Side-chain chemistry at an antibody interface with an acyltransferase

A site built from loops asks a binder to do several things at once: cover exposed nonpolar side chains, accommodate charges of both signs, and replace the hydrogen bonds that backbone groups otherwise make with water. The site considered here lies on an acyltransferase from Actinomycetota, whose sequence may represent a single domain, and the binder is an antibody Fv. All structures are computed, so every effect on binding is a prediction rather than a measurement.

Target sequence: MFPQTTIFGEKYIRIGTDTMIGSNVALSAGMMPGQECFSDPVVSIGDRVLIGRGSGIVGHLSIVIEDDVWTGHNVYITDQNQDHVE

Starting design: VH: EVQLVESGGGLVQPGGSLRLSCAASGFTLDDAIMHWVRQAPGKGLEWVASISSDIDVTYYADSVKGRFTISADTSKNTAYLQMNSLRAEDTAVYYCARISARRISGGLDYWGQGTLVTVSS VL: DIQMTQSPSSLSASVGDRVTITCRASQSIRNYLAWYQQKPGKAPKLLIYSASTLQSGVPSRFSGSRSGTDFTLTISSLQPEDFATYYCQQVLRFFELTFGQGTKVEIK

Predicted structure:
């Protein structure tokens, strides 16, 4: 774990093996007030995923980043669109 | 066309320093993980160091940790290897090579021609 | 620290022969293995990635396969231009690459 990564709701976050997370990345997972449906985990990051510096991943329901995905830097991913990132 | 060109090799005394350059064209460094791989005369390939400017990480082989520093200047699209405290066993041809963001399982798809570093009294 | 053990260290074969080179990983690397060809005085050239996928422009006589942690490069009918040293390389870890020791292929 690098000190530059901020993680909120880690019990709802899964990160696969050999995945690399760049500096100043924020990972946040949690249900909105009044929400009763969610996936387990809310944020699922696969194996060998590369998340570029300064990115944010914010999940409230379900975000899946599949194996072997390189996101690039300064990207923001949220589950307004519940699409897989490939 | 993707092209990688190393420069900066030469003859240096033990304990000396040298800076290698790897100029890239046909892609931006943010779209690749750049690597230095060396080959001592008559020997096999040995990974030396890696950098991703996009992820902002560097990695080093144990044999060079503390002596070598890999860096990148994205404005010049060039990667560098600063080599300090050079030893005879560092004598090799130094290649730069990339793993492309477009095919991260694809191995080192492009290599430079190499630059010779000779560490000798 | 993933070790790649390549065999044989050298072999001699005639034009037209089927040539097989093996590479063993010290732990599972799934299919994240590449093969390279290097001719004297030249940089290595990627032949195969993902254990069995041929790089663009590589002749179809080259093929790769995997059985567990054992990987094989096969040249189905050796040609004179296939004189080279061949290396396997794990790419499970993007940043801590390791290569096999190399196999020199010589024509009888």
């Amino acid at each position: 774990m690098f000190p530059q990564t901020t993680i909120f709701g880690e019990k709802y976050i899964r990160i696969g093996t050999d995945t690399m997370i760049g500096s100043n990345v924020a990972l946040s997972a949690g249900m909105m007030p009044g929400q009763e449906c969610f996936s387990d985990p809310v944020v699922s990051i696969g194996d060998r995923v590369l998340i570029g510096r300064g990115s944010g991943i914010v999940g409230h329901l379900s975000i899946v980043i599949e194996d072997d995905v390189w996101t690039g830097h300064n990207v923001y991913i949220t589950d307004q669109n519940q699409d897989h990132v490939e | 066309e993707v092209q990688l060109v190393e420069s900066g090799g030469g003859l240096v005394q033990p304990g000396g320093s040298l800076r290698l350059s790897c100029a890239a064209s046909g892609f931006t460094l943010d779209d690749a993980i750049m690597h230095w791989v060396r080959q001592a005369p008559g020997k096999g390939l040995e990974w030396v160091a890696s950098i991703s400017s996009d992820i902002d990480v560097t990695y080093y082989a144990d044999s060079v940790k503390g002596r070598f520093t890999i860096s990148a200047d994205t404005s010049k699209n060039t990667a560098y290897l600063q080599m300090n405290s050079l030893r005879a066993e560092d004598t090799a041809v130094y290649y730069c090579a990339r793993i492309s963001a477009r095919r991260i399982s694809g191995g080192l798809d492009y290599w430079g021609q190499g630059t010779l570093v000779t560490v000798s009294s | 620290d993933i070790q790649m053990t390549q065999s044989p260290s050298s072999l001699s074969a005639s034009v037209g022969d089927r040539v097989t080179i093996t590479c063993r990983a010290s732990q599972s690397i799934r299919n994240y293995l590449a093969w390279y060809q290097q001719k004297p005085g030249k940089a290595p050239k990627l032949l195969i990635y993902s254990a069995s996928t041929l790089q663009s422009g590589v002749p179809s006589r080259f093929s790769g396969s995997r059985s567990g942690t054992d990987f094989t490069l096969t040249i189905s009918s050796l040609q004179p231009e296939d004189f080279a040293t061949y290396y396997c390389q794990q790419v499970l870890r993007f940043f801590e690459l390791t290569f096999g020791q190399g196999t020199k292929v010589e024509i009888k």

Residues are numbered sequentially along each chain, not by an antibody scheme. In the starting model, the heavy chain covers target Met20, Leu50, Trp70 and His73, while the light chain mainly faces target Asp18, Asp47, Arg48 and Asp68. Each round makes one mutation in the incumbent, the best design so far, and compares the two.

1. Light-chain F95T is predicted to weaken binding. In the incumbent, this CDR-L3 phenylalanine rests against target Met20, a favorable pairing of an aromatic ring with a polarizable thioether. The variant cannot be placed reliably on the target, but threonine is probably too short and polar to provide the same cover.

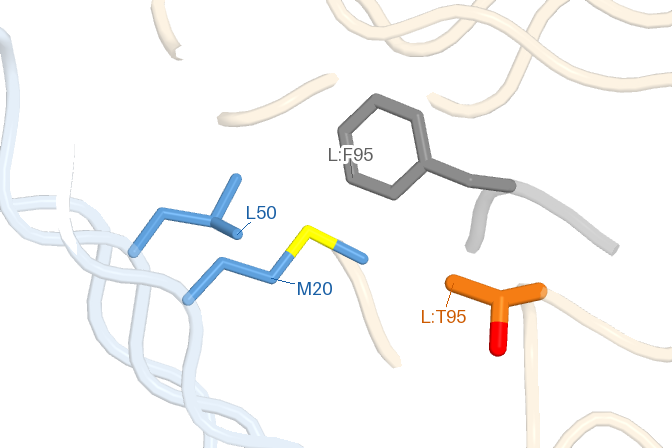
Light-chain F95T beside target Met20 and Leu50, with the old side chain gray, the new one orange and target residues blue, as in all close-ups. In every panel, a dashed line is a polar contact in that particular model; the description keeps to bonds found in a majority of the models.

2. Light-chain Y32D brings a large predicted loss. The CDR-L1 tyrosine lies against target Arg48 and Asp68 and hydrogen-bonds to the latter. No dependable model of the mutant complex emerges. Aspartate removes the ring and would put a negative charge near target Asp68, and either effect could contribute.

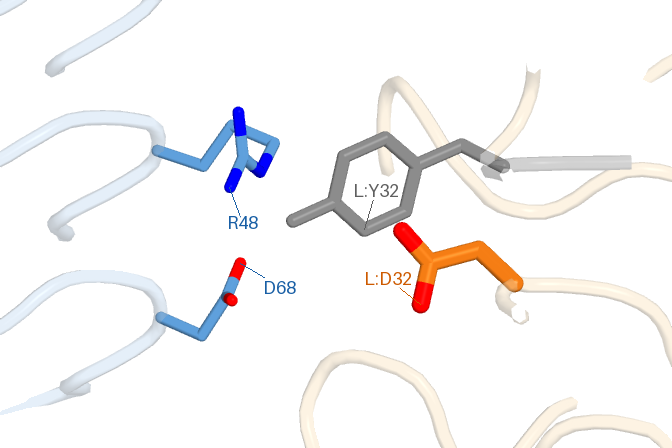
Light-chain Y32D with target Arg48 and Asp68.

3. With heavy-chain S105K, predicted affinity falls. The small hydroxyl of this CDR-H3 serine forms a hydrogen bond with target Arg48. The variant's binding geometry is uncertain, although a long, cationic lysine is plausibly a poor neighbor for a guanidinium group, from which it cannot accept a hydrogen bond.

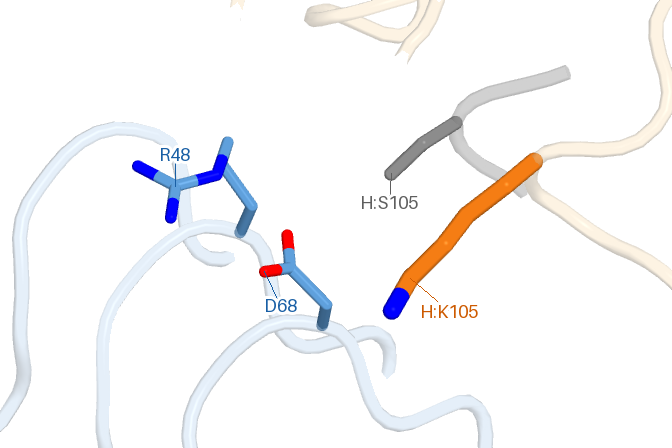
Heavy-chain S105K with target Arg48 and Asp68.

4. Heavy-chain D54W scores far below the incumbent. This CDR-H2 aspartate hydrogen-bonds to target Trp70 and to both the side chain and backbone of target His73, sits against target Gly72, and bonds through its own backbone to target Arg53. The variant has no trustworthy bound arrangement. A bulky indole probably neither fits this space nor replaces the carboxylate as an acceptor.

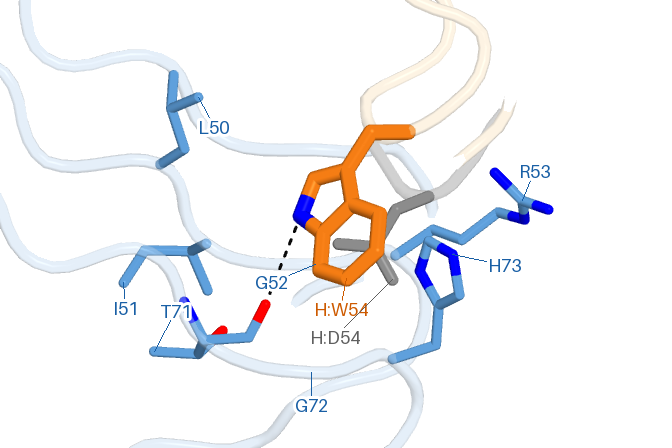
Heavy-chain D54W among target Leu50 to Arg53 and Thr71 to His73.

5. Heavy-chain I55L is predicted to strengthen binding, and the variant becomes the incumbent. Isoleucine at this CDR-H2 position touches target Met20 and Leu50. Leucine keeps both, also reaches target Gly22, Ile51, Gly52 and Trp70, and forms a main-chain hydrogen bond with the backbone of target Ser23. Since the two residues are isomers, shape is the likely cause: moving the branch away from the backbone may let the side chain settle closer to the target loops.

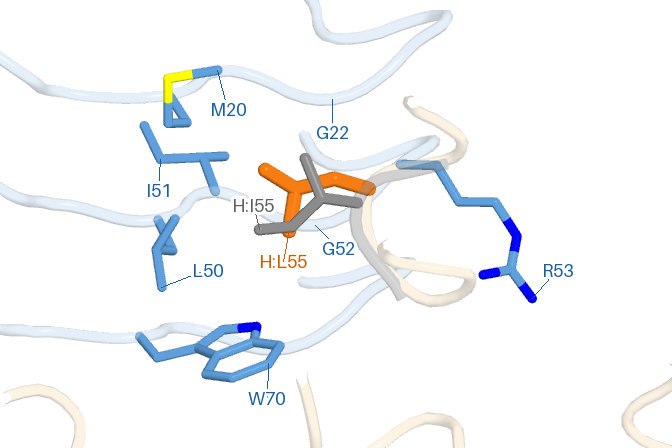
Heavy-chain I55L with target residues including Met20, Gly22, Leu50, Gly52 and Trp70.

6. Heavy-chain D54M gives a predicted loss. Methionine keeps the backbone bonds to target Arg53 and lies against target Leu50, Gly52, Trp70 and Gly72, but the hydrogen bonds to target Trp70 and His73 disappear. Heavy-chain Leu55 also loses touch with target Gly52 and Trp70. Apparently neither the nonpolar contact nor a new salt bridge between light-chain Arg30 and target Asp67 compensates.

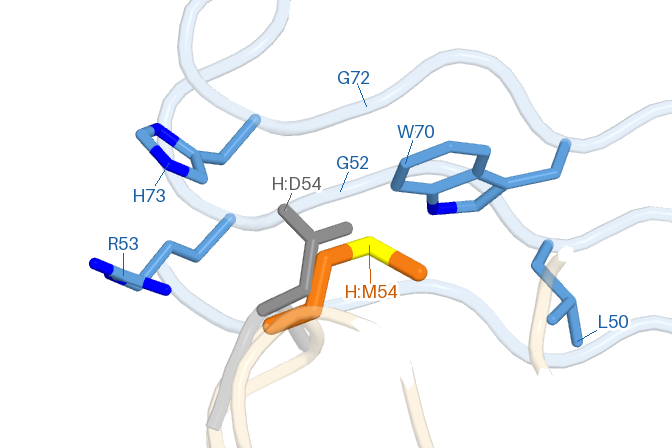
Heavy-chain D54M with target Leu50, Gly52, Arg53, Trp70, Gly72 and His73.

7. Heavy-chain S52P makes predicted affinity fall sharply. The serine only grazes target Trp70, and the variant cannot be positioned with confidence, so contacts do not explain the result. Proline restricts the backbone and lacks an amide hydrogen, which may distort the CDR-H2 loop carrying heavy-chain Asp54 and Leu55.

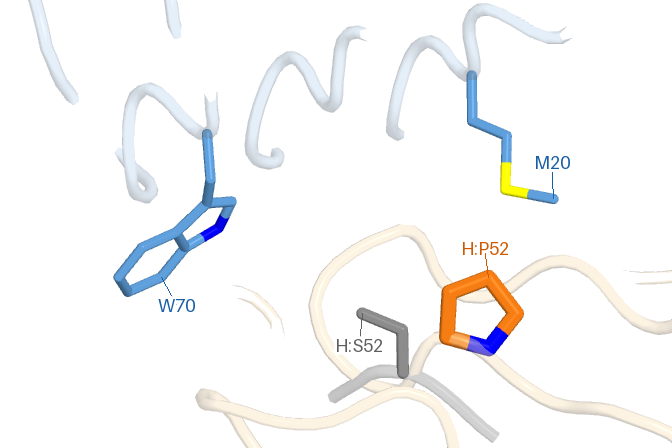
Heavy-chain S52P with target Met20 and Trp70.

8. Heavy-chain I99F scores below the incumbent. Neither residue at this CDR-H3 position makes a persistent contact with the target. Elsewhere, however, heavy-chain Leu55 separates from target Gly52 and Trp70, and heavy-chain Ser105 loses its hydrogen bond to target Arg48. The larger ring may act indirectly by shifting the binding loops.

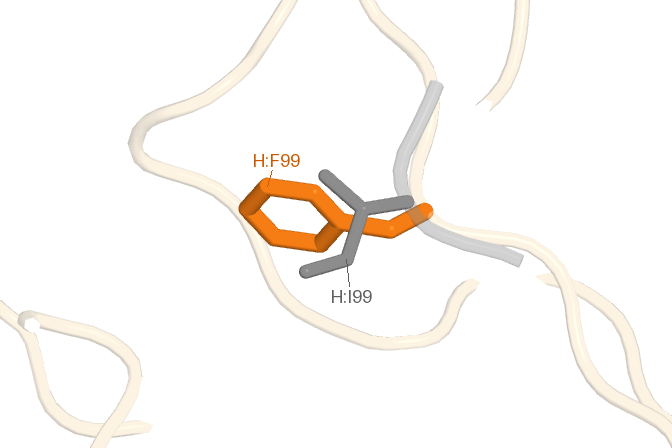
Heavy-chain I99F, with no target residue near enough to be drawn.

9. Heavy-chain D54I is predicted to weaken binding greatly. Isoleucine has no side-chain group able to reproduce the aspartate's hydrogen bonds with target Trp70 and His73. Its branch at the beta carbon may also crowd the loop more than flexible methionine does, although there is no reliable mutant complex to confirm this.

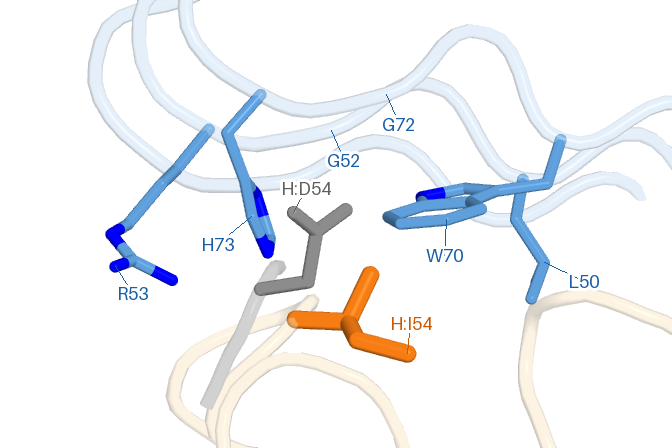
Heavy-chain D54I with target residues including Arg53, Trp70, Gly72 and His73.

10. Heavy-chain L55V produces a large predicted loss. The incumbent's leucine spans a surface running from target Met20 and Gly22 across Leu50, Ile51 and Gly52 to Trp70. The variant's placement is unresolved, but valine is shorter and shares isoleucine's beta branch, so it probably cannot cover that surface.

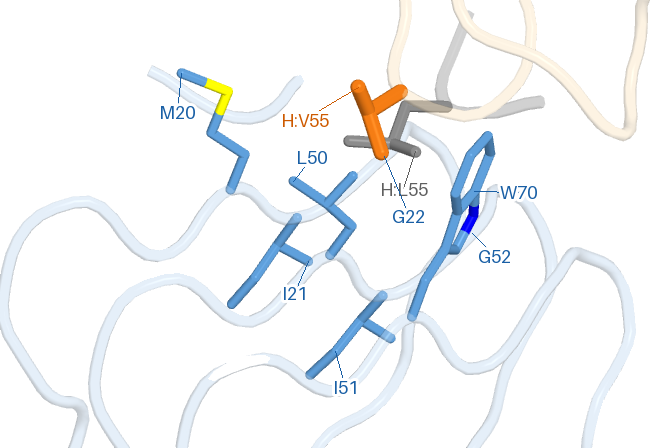
Heavy-chain L55V with target Met20 to Gly22, Leu50 to Gly52, and Trp70.

11. Heavy-chain L55Y also scores far below the incumbent. Leucine lies against target Gly22 and Gly52, where the surface is backbone and has no side chain to move aside. A rigid phenol ring may be too large here, though no convincing bound structure is obtained. Together with valine, this suggests a narrow tolerance for size.

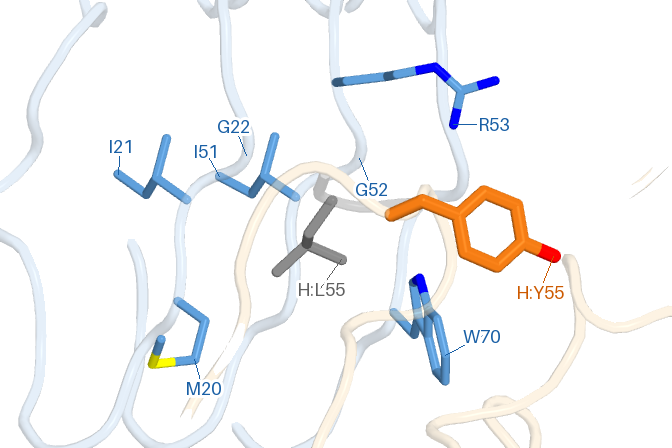
Heavy-chain L55Y, superimposed on the incumbent's pose, with target residues including Met20, Gly22, Gly52 and Trp70.

12. Heavy-chain Y59P lowers predicted affinity. The CDR-H2 tyrosine leans on target Met20, whereas proline makes no lasting target contact. Heavy-chain Asp54 also loses a backbone hydrogen bond to target Arg53, and heavy-chain Leu55 loses its bond to target Ser23 and its contact with target Ile51. Light-chain Arg30 gains a salt bridge to target Asp67, but the disturbance along CDR-H2 seems to outweigh it.

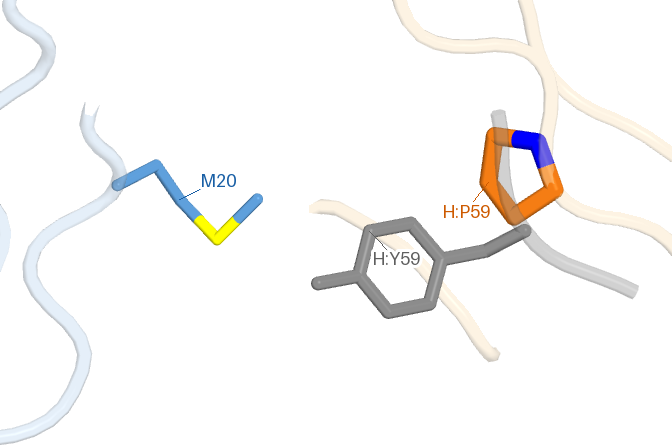
Heavy-chain Y59P with target Met20.

13. Heavy-chain A101R yields a large predicted gain and joins I55L in the incumbent. The CDR-H3 alanine simply touches target Trp70. Arginine keeps that contact and adds hydrogen bonds to the backbone of target Trp70 and Thr71, while heavy-chain Ile33 comes against target Leu50. The gain plausibly reflects arginine's reach and its guanidinium donors, which suit exposed backbone carbonyls even without a salt bridge.

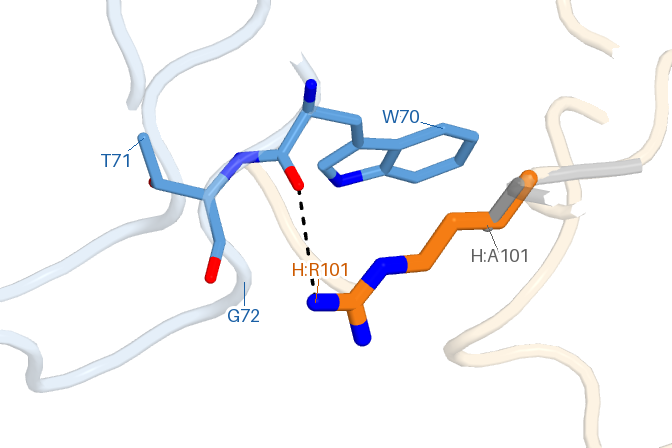
Heavy-chain A101R with target Trp70, Thr71 and Gly72.

14. Light-chain F94E is predicted to weaken binding severely. This CDR-L3 phenylalanine lies against target Arg48 and Leu50. Glutamate could in principle pair with the arginine, but the variant finds no well-defined position on the target. Removing the ring and bringing a charge near the nonpolar leucine are the likely costs.

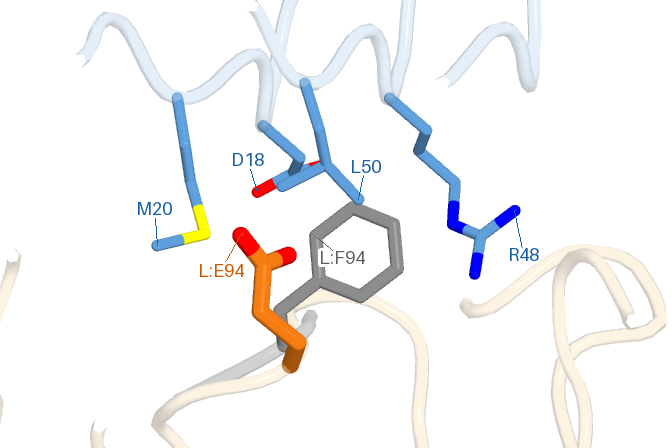
Light-chain F94E, superimposed on the incumbent's pose, with target Asp18, Met20, Arg48 and Leu50.

15. With heavy-chain D54T, predicted affinity falls steeply. Threonine retains the backbone-to-backbone bond with target Arg53 and still touches target Trp70 and Gly72, but loses the aspartate's other hydrogen bonds. Heavy-chain Leu55 also parts from target Ile51 and Gly52, and heavy-chain Ile33 from target Leu50. Being small and polar appears insufficient: a hydroxyl on a branched carbon does not stand in for the carboxylate.

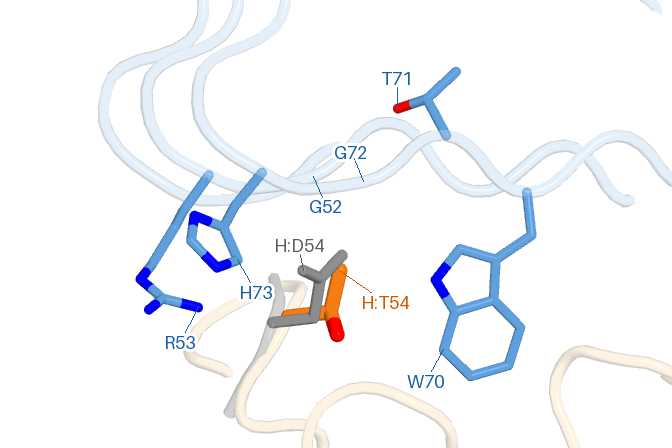
Heavy-chain D54T with target Gly52, Arg53 and Trp70 to His73.

16. Light-chain Y32W scores below the incumbent. Tryptophan still rests on target Arg48 but gives up both the packing and the hydrogen bond with target Asp68, and a backbone bond from heavy-chain Ile104 to target Arg48 also goes. The loss is milder than with aspartate in round 2, suggesting that an aromatic ring does part of the job and tyrosine's hydroxyl adds to it.

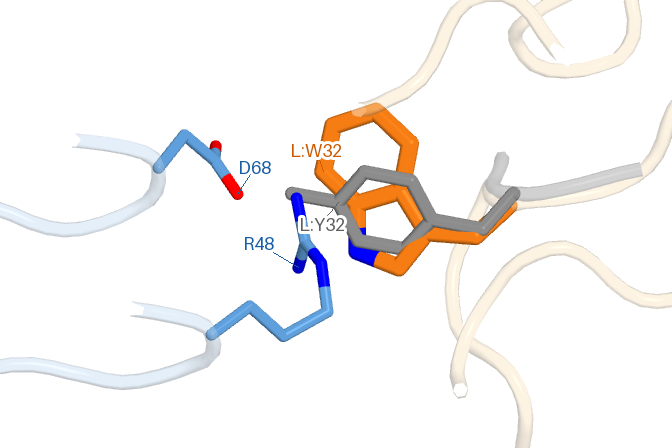
Light-chain Y32W with target Arg48 and Asp68.

17. Heavy-chain L55Q brings a large predicted loss. Glutamine maintains contact with target Met20, Gly22, Leu50 and Ile51, but not with target Gly52 or Trp70, and the backbone bond to target Ser23 is absent. Its amide probably pays to shed water in this nonpolar setting without gaining a hydrogen bond to the target.

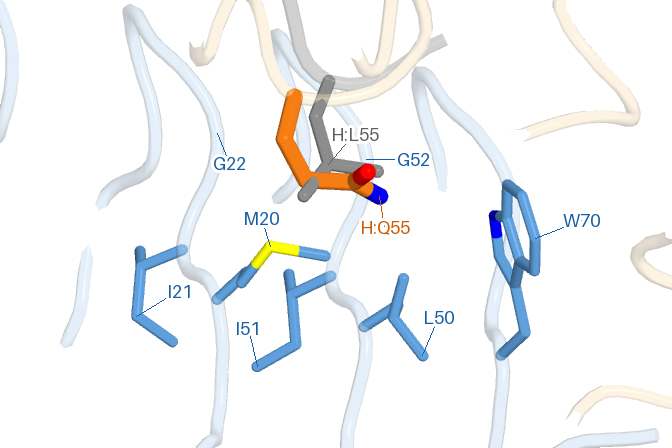
Heavy-chain L55Q with target Met20 to Gly22, Leu50 to Gly52, and Trp70.

18. Light-chain R93W scores far below the incumbent. The CDR-L3 arginine forms a salt bridge with target Asp18, whereas tryptophan touches that residue and offers it a neutral hydrogen bond. Heavy-chain Ile33 also leaves target Leu50, and heavy-chain Ile104 loses its backbone bond to target Arg48. Charge pairing seems to matter here, although these more distant changes may share responsibility.

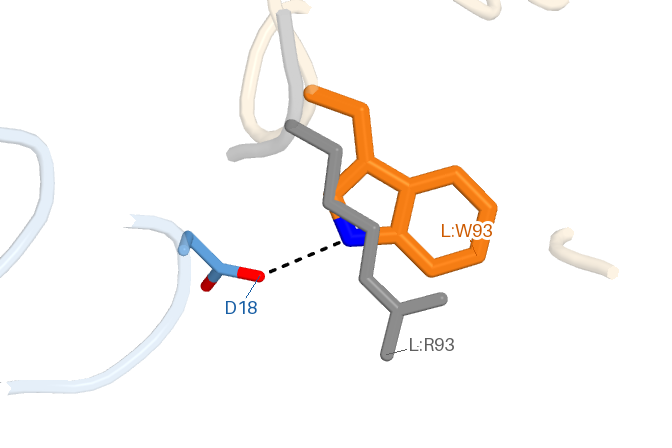
Light-chain R93W with target Asp18.

The best design is that of round 13, which carries heavy-chain I55L and A101R with an unchanged light chain. Its predicted binding is far stronger than that of the starting design, and its interface is modelled with moderate confidence.

Final design: VH: EVQLVESGGGLVQPGGSLRLSCAASGFTLDDAIMHWVRQAPGKGLEWVASISSDLDVTYYADSVKGRFTISADTSKNTAYLQMNSLRAEDTAVYYCARISRRRISGGLDYWGQGTLVTVSS VL: DIQMTQSPSSLSASVGDRVTITCRASQSIRNYLAWYQQKPGKAPKLLIYSASTLQSGVPSRFSGSRSGTDFTLTISSLQPEDFATYYCQQVLRFFELTFGQGTKVEIK

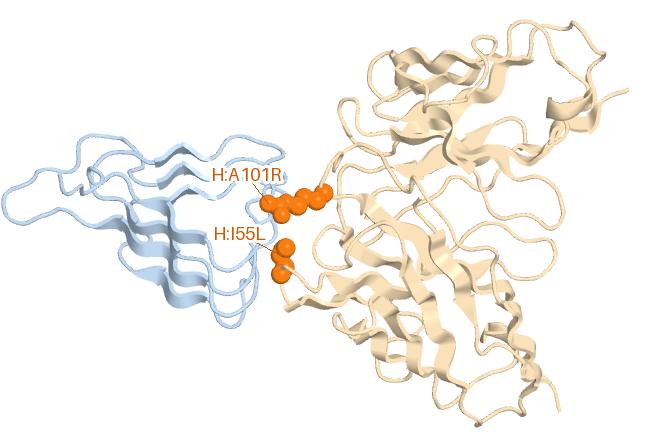
The whole final complex, with the target pale blue, the binder pale orange and the side chains introduced by heavy-chain I55L and A101R as orange spheres.

The predictions favor a binder that engages this target's backbone as well as its side chains. In the heavy chain, they call for aspartate at position 54 to hydrogen-bond with target Trp70 and His73, leucine at 55 to fit between target Met20, Leu50 and the nearby glycines, and arginine at 101 to reach the backbone of target Trp70 and Thr71. Around this center, they favor aromatic cover of target Met20, Arg48 and Leu50, supplied by heavy-chain Tyr59 and light-chain Phe94 and Phe95. The charged edge is best served by matched partners: light-chain Tyr32 for target Asp68, light-chain Arg93 for target Asp18, and heavy-chain Ser105 for target Arg48.

The same predictions argue against removing the carboxylate at heavy-chain 54, and against beta-branched, aromatic or polar side chains at heavy-chain 55. They also disfavor proline at heavy-chain 52 or 59, a bulky ring at heavy-chain 99, an added positive charge beside target Arg48, and acidic or small polar residues in place of the light chain's contacting rings.